# An antibody Fv on the acidic loop of a phage head closure protein

The surface this antibody Fv covered was centred on an acidic loop, flanked by a short helix and by strands carrying both hydrophobic and charged side chains. It belonged to a phage head closure protein from Eubacteriales, possibly just one domain of it. All structures and outcomes here came from models, so experiments might tell a different story.

Target sequence: MFSEVIELIDIISKVDENGFEINEEIKTEVFANKKSISASEFYESQKLGYKLSVMFEIRVSDFDEHEFILYENKKYKIERTYQKNTEILEIVCSKVV

Starting Fv: VH: EVQLEESGGGLVTPGGSLRLSCAASGYSFNIHSMSWVRQTPEKRLEWVAFIKARDSIKSYPDTVKGRFTISRDDAKNTLYLQMSSLQSEDTAMYYCTRFFLFSMDYWGRGTTLTVSS VL: QAVVTQESALTTSPGETVTLTCRSSTGAVTTSNYANWVQEKPDHLFTGLIGAYGDRLAGVPVRFSGSLIGGKAALTITGAQTEDEAIYFCALRYNGLYVFGGGTKLTVL

Modelled complex:
């Protein structure tokens, strides 16, 4: 059962009406479960050089090459994904400063 | 088993147009991002187009932007690359690839495009 | 723009450990570059080996491993076999765009 809602974020580049390049965020709401960070995930993050802030379970079918999420009005970078089974994907996120 | 089969390559004169197709099978096509990658005669690989599954967001490098259009037909499990204003530098073997979790895991066998006067 | 650089050729022997590297002109390679490794065998047979984060893709032998070492992406083959003779490409992602390296021809003698 998924008890949270998070937004998956894509960033695309556009040219505005004045010819300047701008970025636009596209947000997609998905159901999620917030997960405790395990010892193995902590060691994995240290090896990869990022500091874990939060983990979620989402449906594999909801994920499509997203790099960021919005949760409780804060942006996080998806640092790594783990496919737990055919239906569940764990996403490992760090806080964006 | 995942299978990707490209078709539609051929010989085109400069300035011409051509559409490539990639027939996909063995997986849920409608939930996977897809890409086109080409290998030039000099054996360099160049990414040329990307399309997301759900929202169909498309991406292109500057070298082909405005000339190439990637598209998909989920009912037919088919990926397309519409190419126009073709130049000699577009001569290559064109491959479709499947993405999963930021990874290009499956590749087709390719189809050859030759742009020659 | 970004240039991805690989060794042009490497030679190894069966049973040996060999490491191929992938360098970015923009700086150190990080997990934000989503490094991919792809194998090309004759006749134009491309197979994904290592995905983002250094994970082995489905069906890839355990002798292949991916990592980030010294600011580069690395593909290590532990105990090379004669069938590993191939061309190996890496790809790095920059702002939604993938750039391939020139490929490394691995010879196993």
């Amino acid at each position: 059962m998924f008890s949270e809602v998070i937004e998956l974020i894509d960033i695309i580049s556009k040219v505005d009406e004045n010819g300047f390049e701008i970025n636009e965020e596209i947000k997609t709401e998905v159901f999620a479960n917030k997960k405790s960070i395990s010892a193995s995930e902590f060691y994995e993050s240290q090896k990869l050089g990022y500091k874990l802030s939060v983990m979620f379970e989402i449906r594999v079918s909801d994920f499509d090459e997203h790099e960021f999420i919005l949760y409780e009005n804060k942006k996080y970078k998806i640092e790594r994904t783990y496919q737990k089974n055919t239906e569940i994907l764990e996403i490992v996120c760090s806080k964006v400063v | 088993e995942v299978q990707l089969e490209e078709s539609g390559g051929g010989l085109v004169t400069p300035g011409g147009s051509l559409r490539l197709s990639c027939a996909a099978s063995g997986y849920s096509f409608n939930i996977h991002s897809m890409s086109w990658v080409r290998q030039t005669p000099e054996k360099r690989l160049e990414w040329v187009a990307f399309i997301k599954a759900r929202d169909s967001i498309k991406s292109y490098p500057d070298t082909v932007k405005g000339r190439f259009t990637i598209s998909r037909d989920d009912a037919k499990n088919t990926l397309y690359l519409q190419m126009s204003s073709l130049q000699s530098e577009d001569t290559a073997m064109y491959y479709c690839t499947r993405f999963f979790l930021f990874s290009m895991d499956y590749w087709g066998r390719g189809t050859t495009l030759t742009v020659s006067s | 723009q970004a240039v991805v650089t690989q060794e042009s050729a490497l030679t190894t022997s069966p049973g040996e450990t060999v490491t191929l590297t992938c360098r970015s002109s923009t700086g150190a390679v990080t997990t934000s570059n989503y490094a991919n490794w792809v194998q090309e065998k004759p006749d134009h047979l491309f197979t994904g080996l290592i995905g983002a984060y250094g994970d082995r893709l489905a069906g890839v032998p355990v002798r292949f491993s991916g990592s980030l070492i010294g600011g580069k992406a690395a593909l290590t083959i532990t105990g090379a076999q004669t069938e590993d003779e191939a061309i190996y490409f890496c790809a790095l992602r920059y702002n939604g765009l993938y750039v391939f390296g020139g490929g490394t021809k691995l010879t196993v003698l």

Binder residues are labelled heavy or light and numbered sequentially along each chain, not by an antibody scheme. All other residues are the target's. Each variant was compared with the parent sequence, the best design up to that point.

## The heavy and light CDRs around the target loop

The predicted binding outcome for heavy p.Phe100Ser with light p.Thr31Ile was a large loss. In the parent sequence, heavy Phe100 of CDR-H3 lay against Val60 and Gln83, while light Thr31 of CDR-L1 only grazed Glu79. The variant could not be placed reliably on the target. Serine cannot fill an aromatic ring's space, a plausible cause, though the two mutations were not separated.

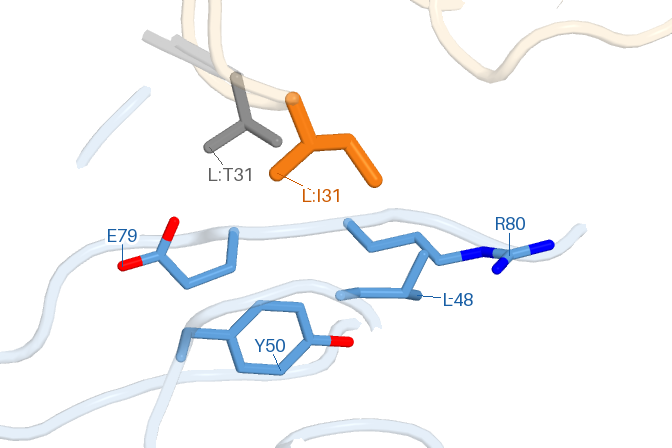
Light p.Thr31Ile near Leu48, Tyr50, Glu79 and Arg80, with the old side chain in gray, the new one in orange and target residues in blue. Each close-up shows one of several predicted models, with close polar atoms joined by dashes; the text goes by what most predictions agree on, which may be fewer bonds.

Heavy p.Ser33Lys with light p.Tyr53Phe pushed modelled binding sharply downward. Heavy Ser33 of CDR-H1 had hydrogen-bonded to Asp64, and light Tyr53 of CDR-L2 had rested on Arg80. No dependable binding mode emerged afterwards. Lysine's charge suits an acidic loop, but it may have been too long for this spot, and the lost tyrosine hydroxyl could also have mattered.

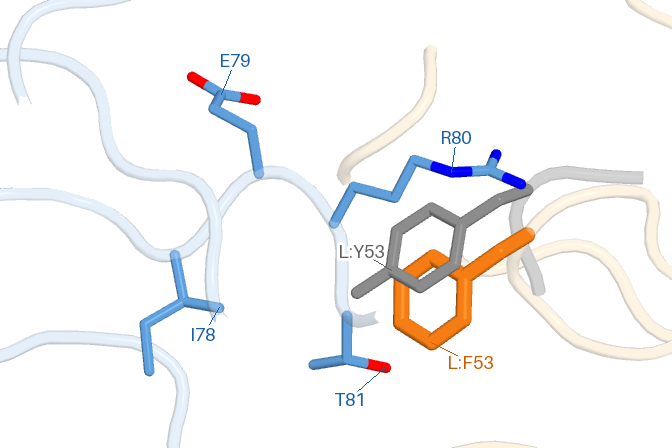
Light p.Tyr53Phe, overlaid on the parent sequence's pose, beside Ile78, Glu79, Arg80 and Thr81.

Heavy p.Asp55Arg likely favored complex formation, and it was carried forward. The CDR-H2 aspartate had sat close to Asp10, one negative charge beside another. Arginine instead reached Ile26 and hydrogen-bonded to Thr28. Relieving the repulsion and adding these contacts apparently outweighed the packing lost between heavy Lys52 and Asp10 and between heavy Ile57 and Ile26.

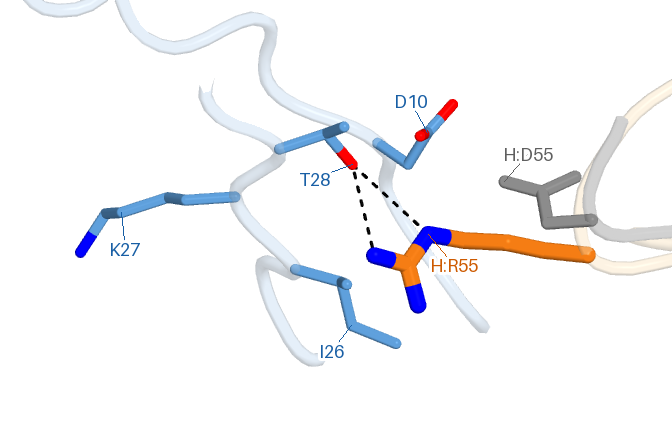
Heavy p.Asp55Arg with Asp10, Ile26, Lys27 and Thr28.

Heavy p.Ile31Val with light p.Tyr53Asn left the predicted affinity about the same, and the parent sequence stayed. The shorter heavy Val31 gave up the packing on Ser61. Light Asn53 still lay against Arg80 and bonded to the backbone of Thr81, where tyrosine had bonded to Arg80 and packed on both. Light Thr31 gained contacts with Leu48, Tyr50 and Glu79, perhaps offsetting lost hydrogen bonds to Glu65 and the lost salt bridge from light Asp55 to Arg80.

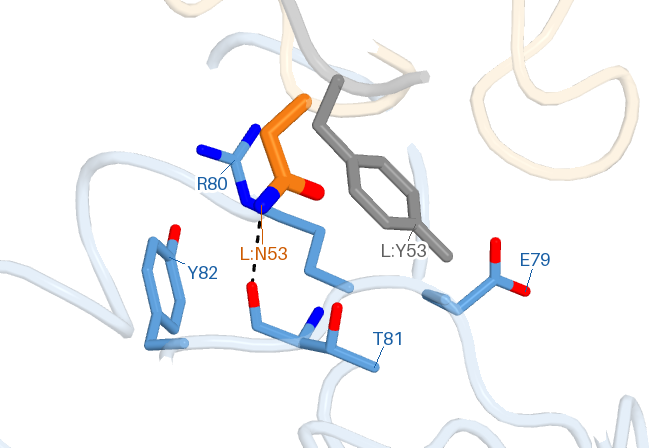
Light p.Tyr53Asn beside Glu79, Arg80, Thr81 and Tyr82.

For the binder carrying heavy p.Arg54Asp and heavy p.Ile57Val, modelled association was strongly disfavored. In CDR-H2, heavy Arg54 had hydrogen-bonded to the Ser61 backbone and, through its own backbone, to Asp64. Heavy Ile57 had covered Asp10 and Ile12. The model found no convincing complex. A new carboxylate near Asp62 and Asp64 may have been repelled, and valine offered less packing surface.

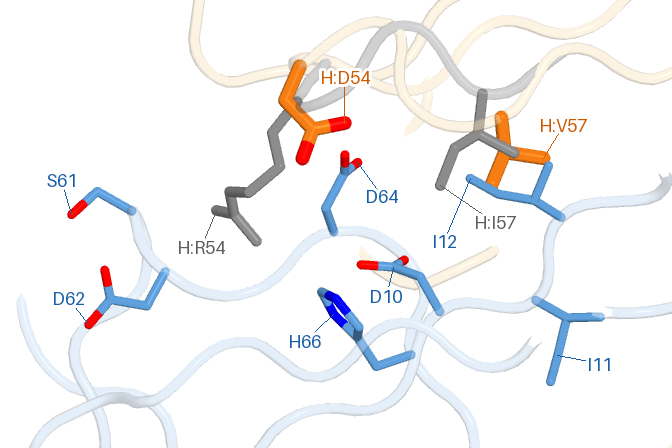
Heavy p.Arg54Asp and p.Ile57Val, overlaid on the parent sequence's pose, near Asp10, Ile12, Ser61, Asp62 and Asp64.

## Along the target's Asp64 to Glu67 stretch

Carrying heavy p.Phe102His, the Fv was probably no different a binder from the parent sequence, which was retained. The CDR-H3 phenylalanine had stretched across Phe63, Glu65, His66 and Glu67. Histidine kept the packing on Phe63 and Glu65 and the backbone bond to Glu65, and added hydrogen bonds to Glu65 and the His66 backbone. Heavy Ser33 and heavy Lys52 lost their bonds to Glu65, so the exchange seemed roughly even.

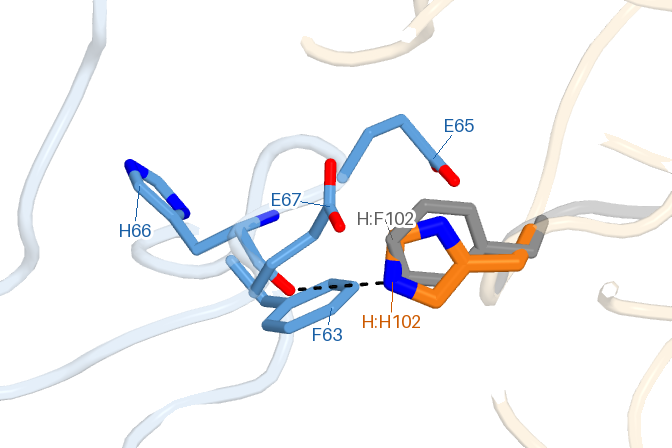
Heavy p.Phe102His against Phe63, Glu65, His66 and Glu67.

The computed result for light p.Tyr34Asp was a loss in binding. This CDR-L1 tyrosine had only brushed Glu67 and Ile78, and aspartate made no lasting contact. Light Arg93 gained packing on Glu67, but heavy Phe102 slipped off His66. The ring may have supported its neighbours, or the added negative charge may have sat poorly near Glu67.

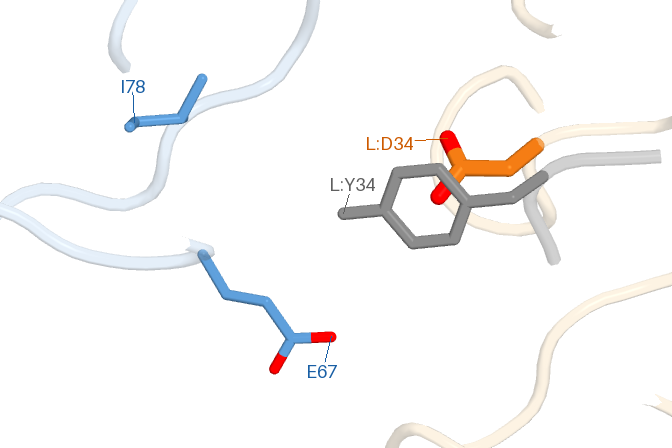
Light p.Tyr34Asp near Glu67 and Ile78.

Heavy p.Ser33Ala nudged the design in a new direction, raising predicted binding, and became part of the parent sequence. Serine had hydrogen-bonded to Asp64 and Glu65, whereas alanine touched them only lightly. The contacts did not explain the gain. One possibility is that those bonds did not repay the cost of stripping water from a hydroxyl, and that small size mattered more.

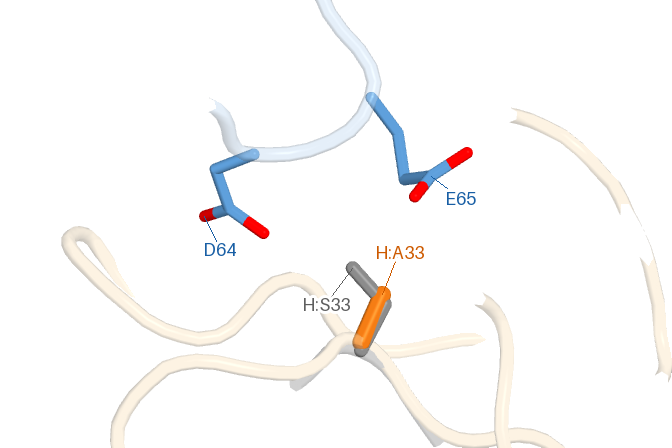
Heavy p.Ser33Ala next to Asp64 and Glu65.

Heavy p.Arg54Phe likely left complex formation unaffected and was not adopted. Like arginine, phenylalanine packed against Asp64 and kept the backbone hydrogen bond to it, and the ring also reached Asp62. Positive charge therefore seemed dispensable here, although the earlier aspartate variant left negative charge suspect.

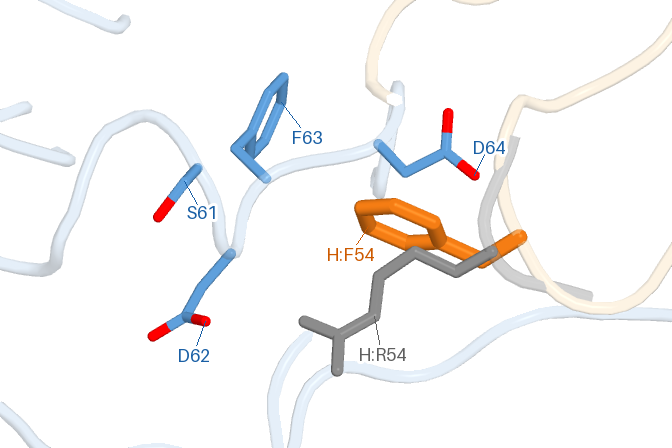
Heavy p.Arg54Phe with Ser61, Asp62, Phe63 and Asp64.

Together, heavy p.Ile31Glu and heavy p.Phe100Leu greatly decreased the expected affinity. Heavy Glu31 lost isoleucine's contact with Ser61, and heavy Leu100 left Val60 and Gln83, merely skimming Glu65. Heavy Arg54 stopped packing on Asp64, and light Ser32 let go of Lys77. New contacts from light Thr31 and a salt bridge from heavy Lys65 to Glu21 did not compensate. The missing ring and the added acid were both plausible causes.

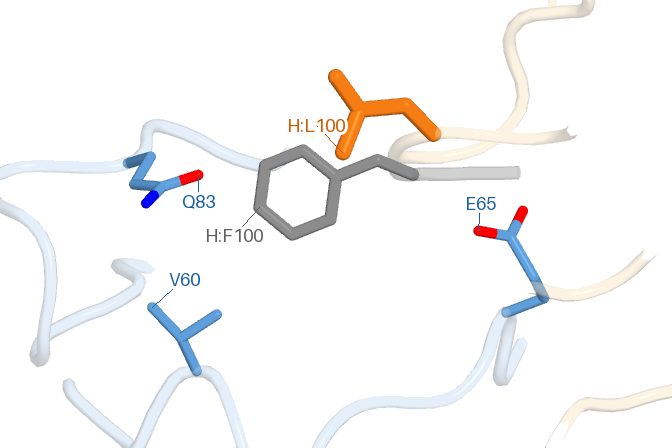
Heavy p.Phe100Leu with Val60, Glu65 and Gln83.

With heavy p.Ala53Asp and heavy p.Phe102Met, predicted association fell far below that of the parent sequence. The backbone of heavy Ala53 had bonded to Asp64, and heavy Phe102 had spanned Phe63 to Glu67. The variant had no trustworthy docked position. Aspartate right beside Asp64 could have been repelled, while flexible methionine lacked the flat ring that phenylalanine and histidine share.

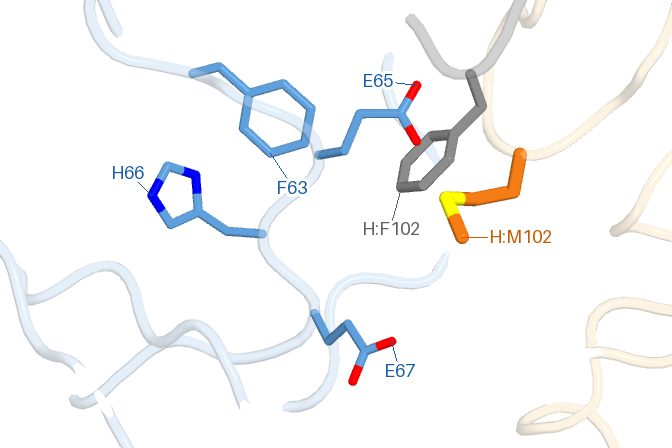
Heavy p.Phe102Met with Phe63, Glu65, His66 and Glu67.

Carrying light p.Arg93Glu, the Fv was predicted to be a weaker binder. The CDR-L3 arginine had formed a salt bridge with Glu67, and glutamate put a like charge there instead. Turning attraction into repulsion most likely accounted for the loss.

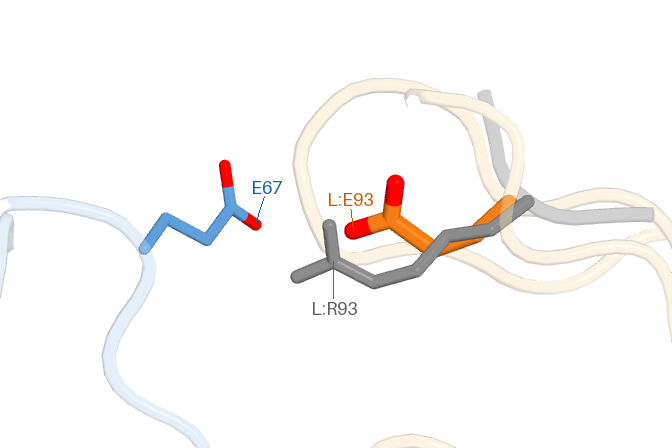
Light p.Arg93Glu facing Glu67.

## CDR-H3, CDR-H2 and the flanking target strands

The modelled outcome for heavy p.Leu101Pro with light p.Ser32Asp was a wash, and the pair was not kept. Heavy Leu101 had packed on Phe63 and Leu89 and made a backbone hydrogen bond to Glu65. Proline, which has no backbone NH, lost that bond and rested on Phe63 and Thr81, while heavy Phe100 moved from Gln83 onto Phe63 and Leu89. In CDR-L1, light Asp32 replaced serine's hydrogen bond to Lys77 with a salt bridge. These changes may have cancelled out.

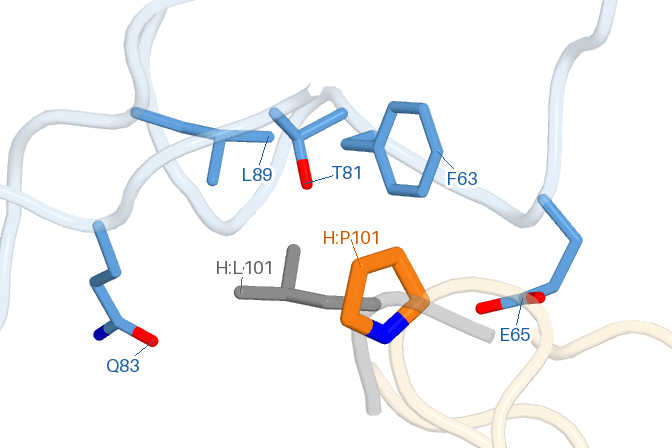
Heavy p.Leu101Pro among Phe63, Glu65, Thr81, Gln83 and Leu89.

Heavy p.Ala53Arg drove computed binding steeply downward. Arginine preserved the backbone bond to Asp64, packed against that residue and bonded to the Ser61 backbone. Other contacts appeared too, though heavy Arg54 lost its packing on Asp64. So large a drop was not evident from the contacts. Together with the aspartate variant, it suggested little tolerance for bulk or charge here.

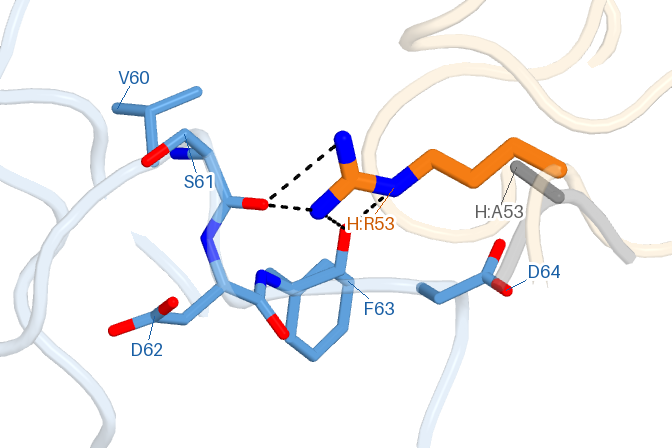
Heavy p.Ala53Arg beside Val60, Ser61, Asp62, Phe63 and Asp64.

Heavy p.Ile57Val with light p.Asp55Phe likely disfavored complex formation by a wide margin. Heavy Val57 held on to Ile12 but no longer reached Asp10. In CDR-L2, faint contact between aspartate and Arg80 gave way to equally faint contact between phenylalanine and Thr81 and Tyr82. Heavy Lys65 gained a salt bridge to Glu21, and light Tyr53 reached Glu79. Reduced packing or a poorly buried ring may have hurt, but neither was isolated.

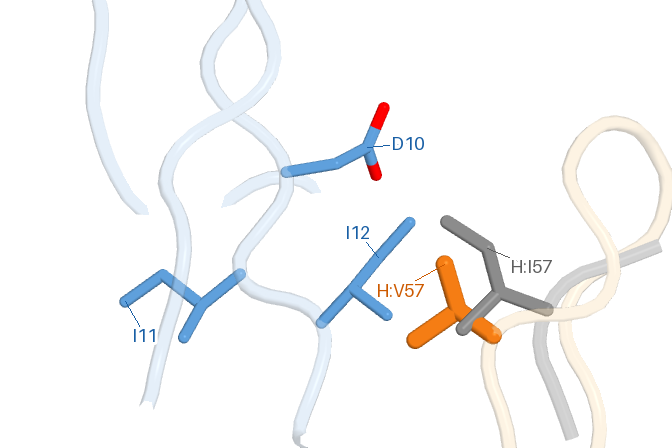
Heavy p.Ile57Val over Asp10, Ile11 and Ile12.

Heavy p.Leu101His with light p.Ser32Asp increased the predicted affinity, and both joined the parent sequence. Histidine kept leucine's contacts with Phe63, Leu89 and Glu65, and added packing and a hydrogen bond at Thr81. Light Asp32 formed a salt bridge with Lys77, despite nearby Glu79. Heavy Ala33 settled onto Glu65 and light Tyr53 onto Glu79, while heavy Phe100 left Val60 and heavy Phe102 left Phe63. Alongside light Asp32, histidine thus outperformed proline, though its advantage over leucine alone went untested.

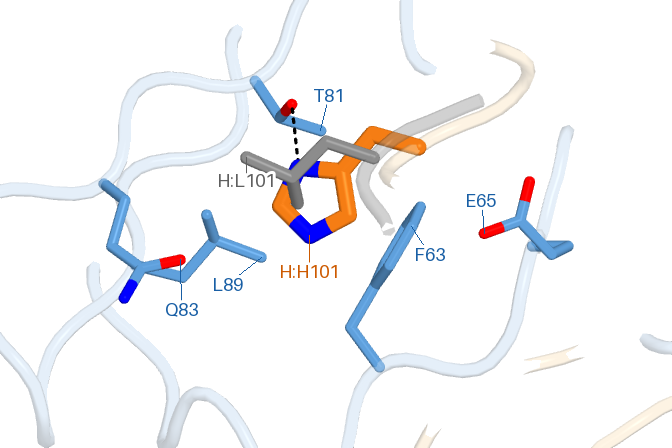
Heavy p.Leu101His among Phe63, Glu65, Thr81, Gln83 and Leu89.

For the binder carrying heavy p.Phe99Leu, modelled association was heavily disfavored. The CDR-H3 ring had pressed against Glu65, which leucine scarcely reached, and new packing of light Thr31 on Leu48 and Tyr50 did not make up for it. The ring probably helped enclose Glu65, and may also have shaped CDR-H3.

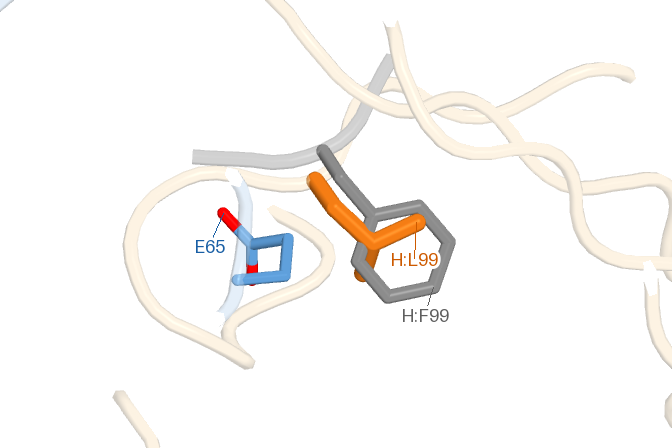
Heavy p.Phe99Leu next to Glu65.

## The whole interface

The best design combined heavy p.Ser33Ala, p.Asp55Arg and p.Leu101His with light p.Ser32Asp. It was predicted to bind far better than the starting Fv, with moderate confidence in the modelled interface.

Final Fv: VH: EVQLEESGGGLVTPGGSLRLSCAASGYSFNIHAMSWVRQTPEKRLEWVAFIKARRSIKSYPDTVKGRFTISRDDAKNTLYLQMSSLQSEDTAMYYCTRFFHFSMDYWGRGTTLTVSS VL: QAVVTQESALTTSPGETVTLTCRSSTGAVTTDNYANWVQEKPDHLFTGLIGAYGDRLAGVPVRFSGSLIGGKAALTITGAQTEDEAIYFCALRYNGLYVFGGGTKLTVL

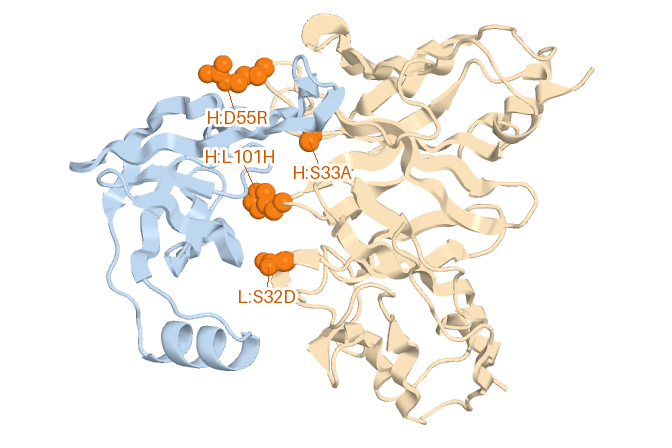
The final complex, with the target in pale blue, the binder in pale orange and the side chains that differ from the start as orange spheres.

The predictions favored a close grip on Asp64 and Glu65, using backbone hydrogen bonds from heavy positions 53, 54, 101 and 102 and packing from heavy Phe50, Lys52 and Phe99. They preferred alanine at heavy 33 and 53, and a ring at heavy 102, either phenylalanine or histidine. Heavy 54 accepted arginine or phenylalanine. Heavy His101 suited the partly hydrophobic, partly polar patch of Phe63, Thr81 and Leu89.

Around that core, the models favored heavy Lys52 against Asp10, heavy Arg55 reaching Ile26 and Thr28, and light Arg93 against Glu67. Light Asp32 paired with Lys77, though it was only tested in combination. Heavy Ile57 and Phe100 looked worth keeping, with the same caveat, and heavy Phe100 had no firm contact in the final model.

The changes to avoid, on these predictions, were acids near Asp10 or the acidic loop, long side chains at heavy 33 or 53 even when their charge looked complementary, and loss of the ring at heavy 99 or light 34.